Side-chain edits in a minibinder against a bacterial inorganic diphosphatase

Target, inorganic diphosphatase: MLSRVPADLSSLPSRDPETGDLLAIIETPRGSRNKYAYDPAFHTFRLKNVLPKGSVFPYDFGFIPSTKADDDDPVDVLVLLDEEIPVGCAITVRLIGAIEAEQRKHGKEWIRNDRLIAIASHAHLHGEVESLKEINPRLIQEIEEFFIQYEKLSGKDFRIVGRCGPKSAQKLLEAGAQRWAKNPTATCSQTLLSAEKDG

Starting binder, 78 residues: GARLKLNEPQARAIAQQAQIYFKDERDRDRMFELLDRVAEARRPVALTGDEAEAIRALFAFIDKANGTDGFFSLIEDD

Predicted starting complex, target first:
Amino acid sequence: MLSRVPADLSSLPSRDPETGDLLAIIETPRGSRNKYAYDPAFHTFRLKNVLPKGSVFPYDFGFIPSTKADDDDPVDVLVLLDEEIPVGCAITVRLIGAIEAEQRKHGKEWIRNDRLIAIASHAHLHGEVESLKEINPRLIQEIEEFFIQYEKLSGKDFRIVGRCGPKSAQKLLEAGAQRWAKNPTATCSQTLLSAEKDG
Amino acid sequence: GARLKLNEPQARAIAQQAQIYFKDERDRDRMFELLDRVAEARRPVALTGDEAEAIRALFAFIDKANGTDGFFSLIEDD
């Protein structure tokens, strides 16, 4: 029975087995007005939303496989790269920090919904950056403002609670990995019971 | 001897990573059969020496590749 189950991108190793480098699976490319997200039940990517005219994702957005955030979806990552990455592509990345945030649906409690920030392993732009503090703070502010507006249009409040460097981001990732190890694959049941999806 | 108990979500996640770890199709098939047996069992399954060796190697891979330390603890020694 287990040998007949299709491959699940959300359950790939978090790290490349040959190099040990962190893997990100790209859901929504940089510059896309379309929001795509991986659907584990369909084993493919689905169009979730179309942003208003003039609004696009500022950088490649995806997830770290074999992780679970507080909302039971994989941990989100924004990848700083000078080119867009196709939907479904797995790339190796290096963490430089995180935007620490919380979200809530109307009438619900605030839950953590952080965005890891990473550099693609072979990027020419930002290739020497080791920490989020080395990035122009106006760029980070623009990213934060994008997510606040994007989530608001999706019926959610989203607020920034901080920014952190690579060591703290690594701890956030490890917490997500431990949460996944304790109770993997709950997303499939949640997808079948819920019409709403987070990215 | 070593014993193993998994729920179905654990067995599915482990099977997904086993597809990456085991390059030989016969080794993968044997592991899938073991994982199916363990997932269906009501009680911890006693492992043979070869099964315990394979499971420990796989769990070491999973914990290293995902930055976890929880999978090794799923094996009960007694």

The site combines the target's N-terminal helix and following loop (Met1 to Pro17), its Ser66, and a C-terminal stretch around its Trp180. The structures and binding effects described here are plausible, but all are computed rather than measured. Each step edits the parent, meaning the best binder so far, and is judged against it.

Step 1. The edits are aspartate 36 to lysine in helix 2 and asparagine 66 to tyrosine in helix 3. Binder Asp36 hydrogen-bonds to the backbone of target Met1 and Leu2, and binder Asn66 to the backbone and side chain of target Ser14. The predicted effect on this binder is a large drop in affinity. No reliable complex emerges. Charge reversal near the target's amino terminus or the bulky ring could be responsible. The parent stays.

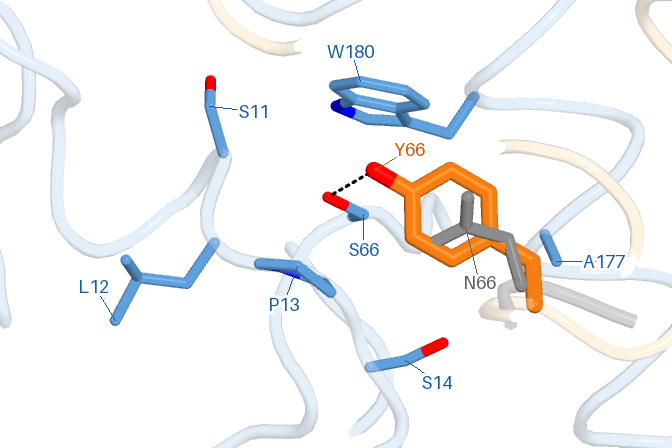
Asparagine 66 to tyrosine near target Ser14, Ser66 and Trp180, with the old side chain gray, the new one orange and target residues blue. Here and below, any dashes link polar atoms that lie close in one sampled model; the text counts only contacts that most of the models share.

Step 2. Asparagine 66 to histidine alters the same partner of target Ser14, this time alone. Here the edit sharply lowers predicted binding. The binder's placement is again uncertain, suggesting that a ring cannot reproduce the small amide's fit, even when it can form hydrogen bonds. The edit is dropped.

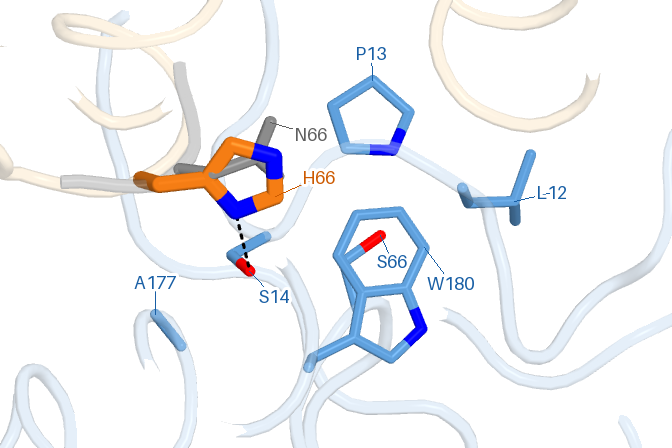
Asparagine 66 to histidine, beside target Pro13, Ser14 and Trp180.

Step 3. Glutamine 10 to histidine in helix 1 accompanies phenylalanine 71 to alanine in a loop. The glutamine rests on target Pro184, the phenylalanine on target Trp180 and Ala181. If both edits are introduced, binding is expected to improve. Binder His10 keeps the proline contact and hydrogen-bonds to the backbone of target Ala181 and Lys182. Binder Ala71 makes little contact, but binder Phe72 and Gln17 now meet target Trp180, while binder Asp69 loses its bond to target Gln178. New bonds or repacking may explain the gain, and both edits carry forward.

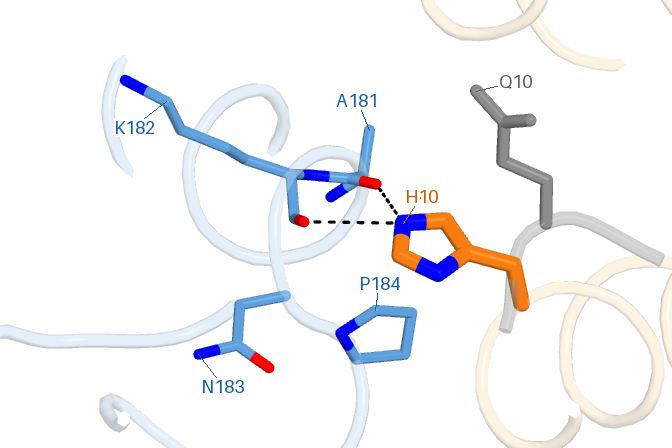
Glutamine 10 to histidine, beside target Ala181, Lys182 and Pro184.

Step 4. Isoleucine 62 to phenylalanine changes a helix 3 residue lying against target Trp180. Upon this edit, the complex is predicted to form less readily. The ring still meets the tryptophan, but binder Gln17 loses contact with it, and binder Gln17 and Ile20 both release target Leu12. The added bulk probably disturbs neighboring packing. Isoleucine stays.

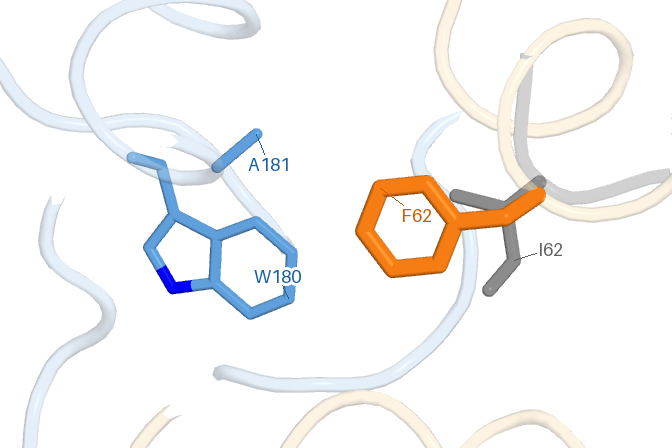
Isoleucine 62 to phenylalanine, beside target Trp180 and Ala181.

Step 5. Glutamine 16 to leucine in helix 1 comes with glycine 67 to asparagine in a loop. The glutamine bonds to the backbone of target Pro6 and Asp8; the glycine grazes target Glu174. What the pair does to this binder is lower its predicted affinity. Binder Leu16 touches only target Ser11, while binder Asn67 bonds to target Arg15 and meets target Leu173. Those gains apparently fail to repay the lost hydrogen bonds. Neither edit is kept.

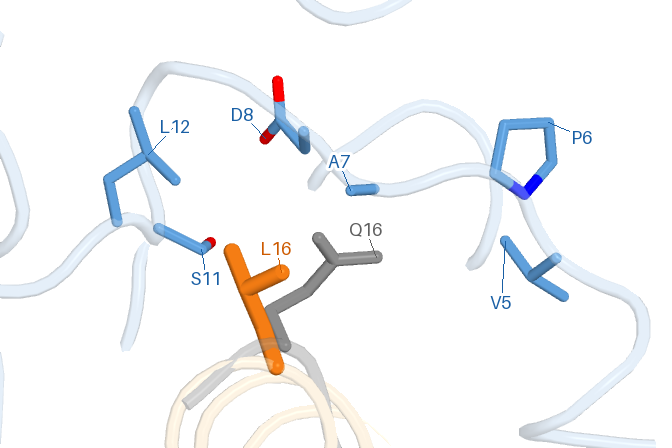
Glutamine 16 to leucine, beside target Pro6, Asp8 and Ser11.

Step 6. Alanine 13 to threonine in helix 1 is paired with asparagine 66 to lysine. The alanine nestles against target Trp180 and Pro184, and the asparagine bonds to target Ser14. Here the edits greatly lower computed binding. Without a dependable model, crowding by threonine cannot be separated from loss of the amide. The parent stays.

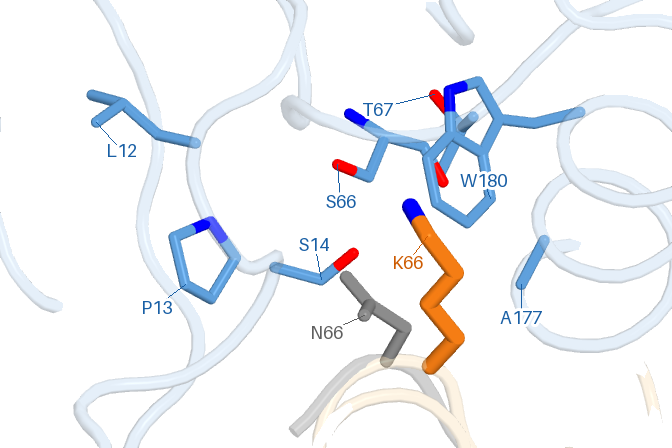
Asparagine 66 to lysine, overlaid on the parent's pose near target Ser14, Ser66 and Trp180.

Step 7. Alanine 11 to proline affects a helix 1 residue that only brushes target Leu2. If it is introduced, the predicted verdict for binding is impairment. The proline's contact is equally marginal, but binder Gln17 loses its hold on target Leu12 and Trp180. Lacking a backbone amide hydrogen, proline may distort the helix. Alanine stays.

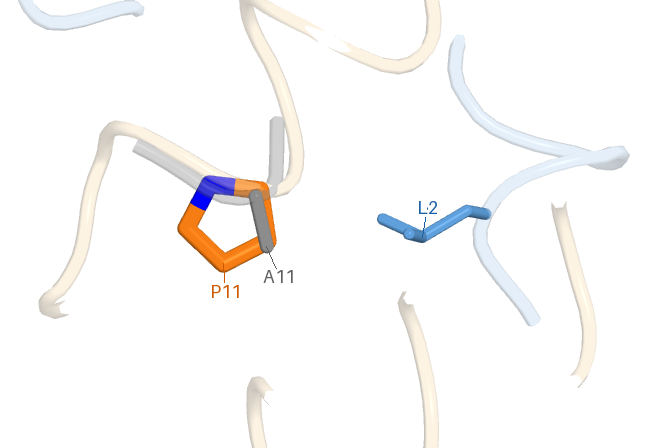
Alanine 11 to proline, beside target Leu2.

Step 8. Glutamine 16 to leucine now stands alone, replacing the amide that bonds to target Pro6 and Asp8. Upon this edit, the modelled complex forms far less readily. Leucine lies against target Ser11 and Leu12, but its side chain cannot hydrogen-bond to the loop backbone, the likely cause. The milder loss in step 5 suggests that binder Asn67 partly compensates there. Glutamine stays.

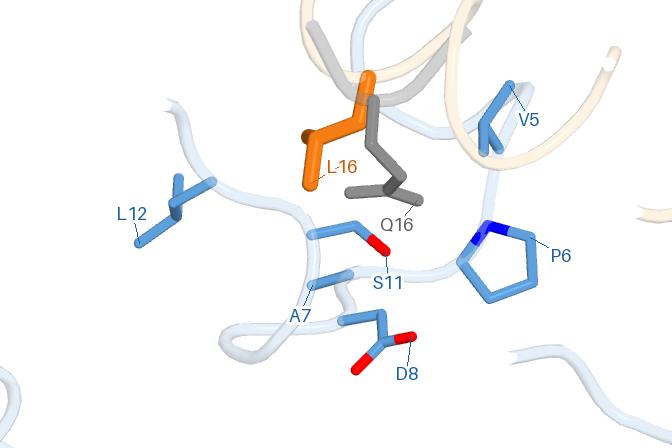
Glutamine 16 to leucine, beside target Pro6, Asp8, Ser11 and Leu12.

Step 9. Glutamine 17 to arginine replaces a helix 1 residue that bonds to target Ser66 and the backbone of target Ser11 and Leu12, and touches target Pro13 and Trp180. For this binder, the computed result is much lower affinity. No trustworthy arrangement is found; a long, charged side chain probably cannot fit such close surroundings. The edit is dropped.

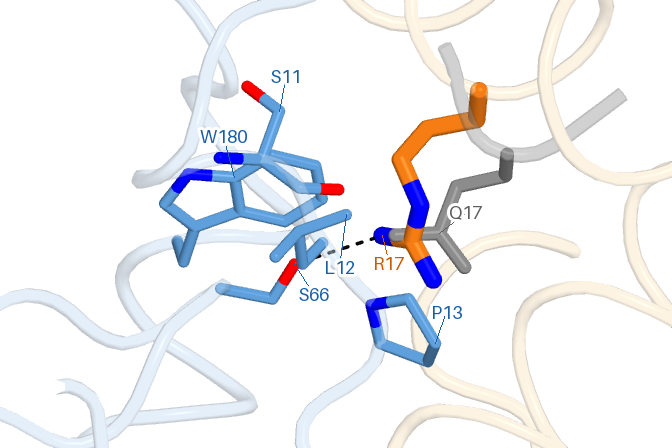
Glutamine 17 to arginine, among target Ser11, Leu12, Pro13, Ser66 and Trp180.

Step 10. Alanine 65 to aspartate alters a helix 3 residue whose backbone pairs with that of target Ser14 and Arg15. Here the edit steeply lowers predicted binding. The complex is poorly defined, perhaps because a carboxylate is costly to bury near target Pro13 and Pro17. The parent stays.

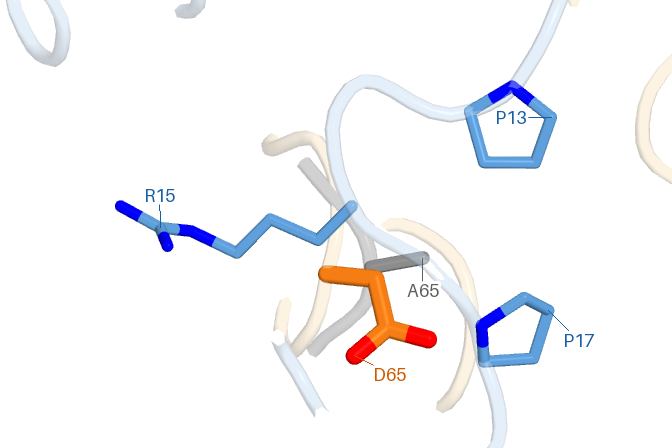
Alanine 65 to aspartate, overlaid on the parent's pose near target Pro13, Arg15 and Pro17.

Step 11. Glutamine 16 to alanine and asparagine 66 to glutamine change the binder's partners for target Pro6 and Asp8, and for target Ser14, respectively. If both are introduced, binding is expected to suffer severely. New contacts cannot be assigned reliably. Removing one amide and lengthening the other may unfasten the target loop at two points. Neither edit is kept.

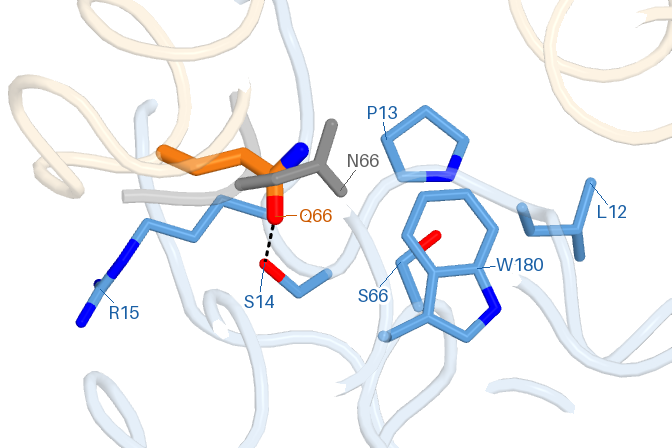
Asparagine 66 to glutamine, beside target Ser14, Arg15 and Trp180.

Step 12. Threonine 68 to leucine changes a loop residue resting on target Ala177 and Gln178. Upon this edit, the complex is predicted to form more readily. Leucine keeps both contacts and adds target Trp180 and Ala181, probably covering this largely nonpolar helix face better. Target Ser14 trades its side-chain bond with binder Asn66 for one with the backbone of binder Ala65. The edit carries forward.

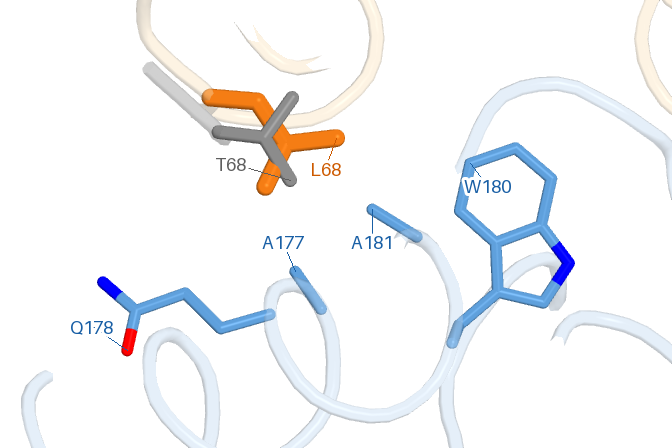
Threonine 68 to leucine, beside target Ala177, Gln178, Trp180 and Ala181.

Step 13. Alanine 11 to phenylalanine revisits the position at the fringe of target Leu2. Its effect on this binder is a large fall in predicted affinity. The ring finds no lasting partner, and binder Arg12 and Ala15 lose their packing against that leucine, suggesting that bulk dislodges the target's N-terminal helix. Alanine stays.

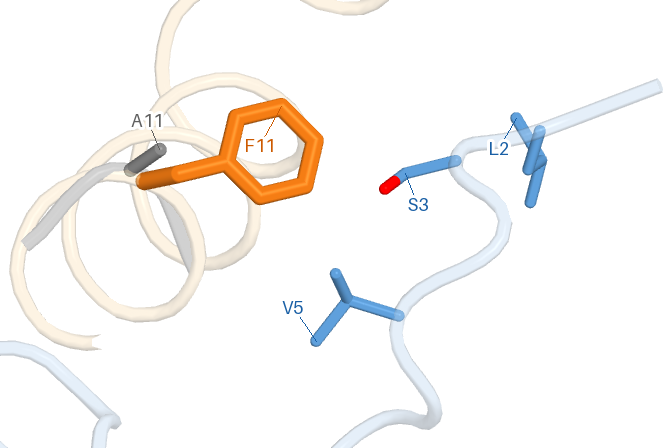
Alanine 11 to phenylalanine, near target Leu2, Ser3 and Val5.

Step 14. Alanine 65 to valine changes the residue whose backbone bonds to target Ser14 and Arg15. Here the edit raises predicted binding. Valine preserves those bonds and adds packing against target Pro13 and Pro17. The proline rings seem to suit a compact nonpolar group, consistent with the result for aspartate. The edit carries forward.

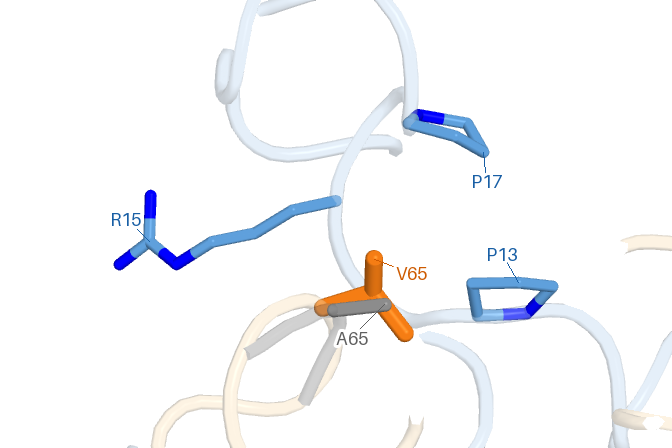
Alanine 65 to valine, beside target Pro13, Arg15 and Pro17.

Step 15. Histidine 10 to aspartate replaces the ring that touches target Pro184 and bonds to the backbone of target Ala181 and Lys182. If it is introduced, the computed verdict for binding is severe impairment. No convincing complex results. Aspartate normally cannot donate hydrogen bonds, and its charge may be repelled by carbonyls at the end of the target helix. Histidine stays.

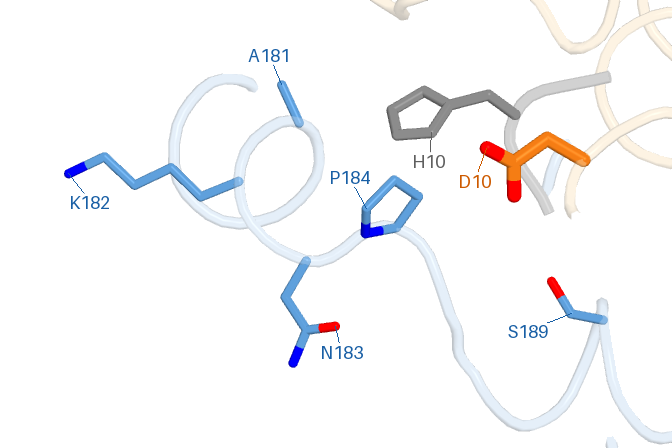
Histidine 10 to aspartate, beside target Ala181, Lys182 and Pro184.

Step 16. Lysine 64 to tryptophan alters a helix 3 residue that scarcely reaches target Arg15. Upon this edit, the modelled complex forms much less readily. The tryptophan meets target Gly20, binder Asn66 regains its bond to the side chain of target Ser14, and binder Gln17 leaves target Trp180. These shifts do not explain so large a loss. Lysine stays.

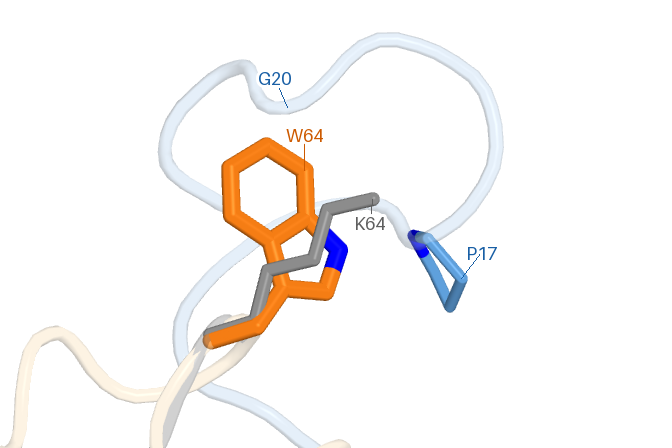
Lysine 64 to tryptophan, beside target Pro17 and Gly20.

Step 17. Phenylalanine 32 to arginine in helix 2 accompanies lysine 64 to arginine. The phenylalanine lies against target Ser3; the lysine skims target Arg15. What the pair does to this binder is sharply reduce its predicted affinity. Binder Arg64 bonds to the backbone of target Pro17, but binder Arg32 has no stable partner. Binder Arg12 and Ala15 release target Leu2, and binder Gln16 loses its bond to target Pro6. A loosened grip on the target's N-terminus is plausible, though neither edit is isolated. Both are dropped.

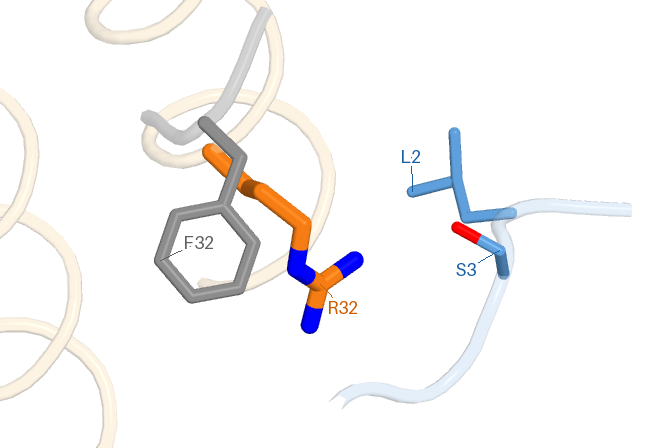
Phenylalanine 32 to arginine, near target Leu2 and Ser3.

The best design comes from step 14 and is predicted to bind far better than the start. It combines glutamine 10 to histidine, alanine 65 to valine, threonine 68 to leucine and phenylalanine 71 to alanine, and its interface is modelled with confidence.

Final binder: GARLKLNEPHARAIAQQAQIYFKDERDRDRMFELLDRVAEARRPVALTGDEAEAIRALFAFIDKVNGLDGAFSLIEDD

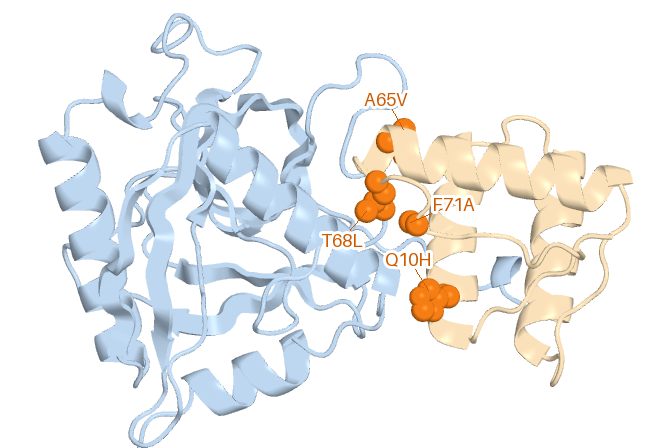
The final complex, with the target pale blue, the binder pale orange and side chains that differ from the start as orange spheres.

Against this target, the predictions favor well-fitted amides along the N-terminal loop backbone, supplied by binder Gln16, Gln17 and Asn66. They also favor a hydrogen-bond donor such as histidine at binder position 10, although its gain is seen only together with binder Ala71. Moderately sized nonpolar side chains suit the packing surfaces: binder Val65 on target Pro13 and Pro17, and binder Ile62 and Leu68 on target Trp180, alongside binder Ala13 and Phe72. Binder Arg12, Ala15, Phe32 and Asp36 hold the target's first residues. On the binder, the predictions argue against replacing the three amides, placing aspartate at 10 or 65, putting proline at 11, or adding large aromatic rings at 11, 62 or 64.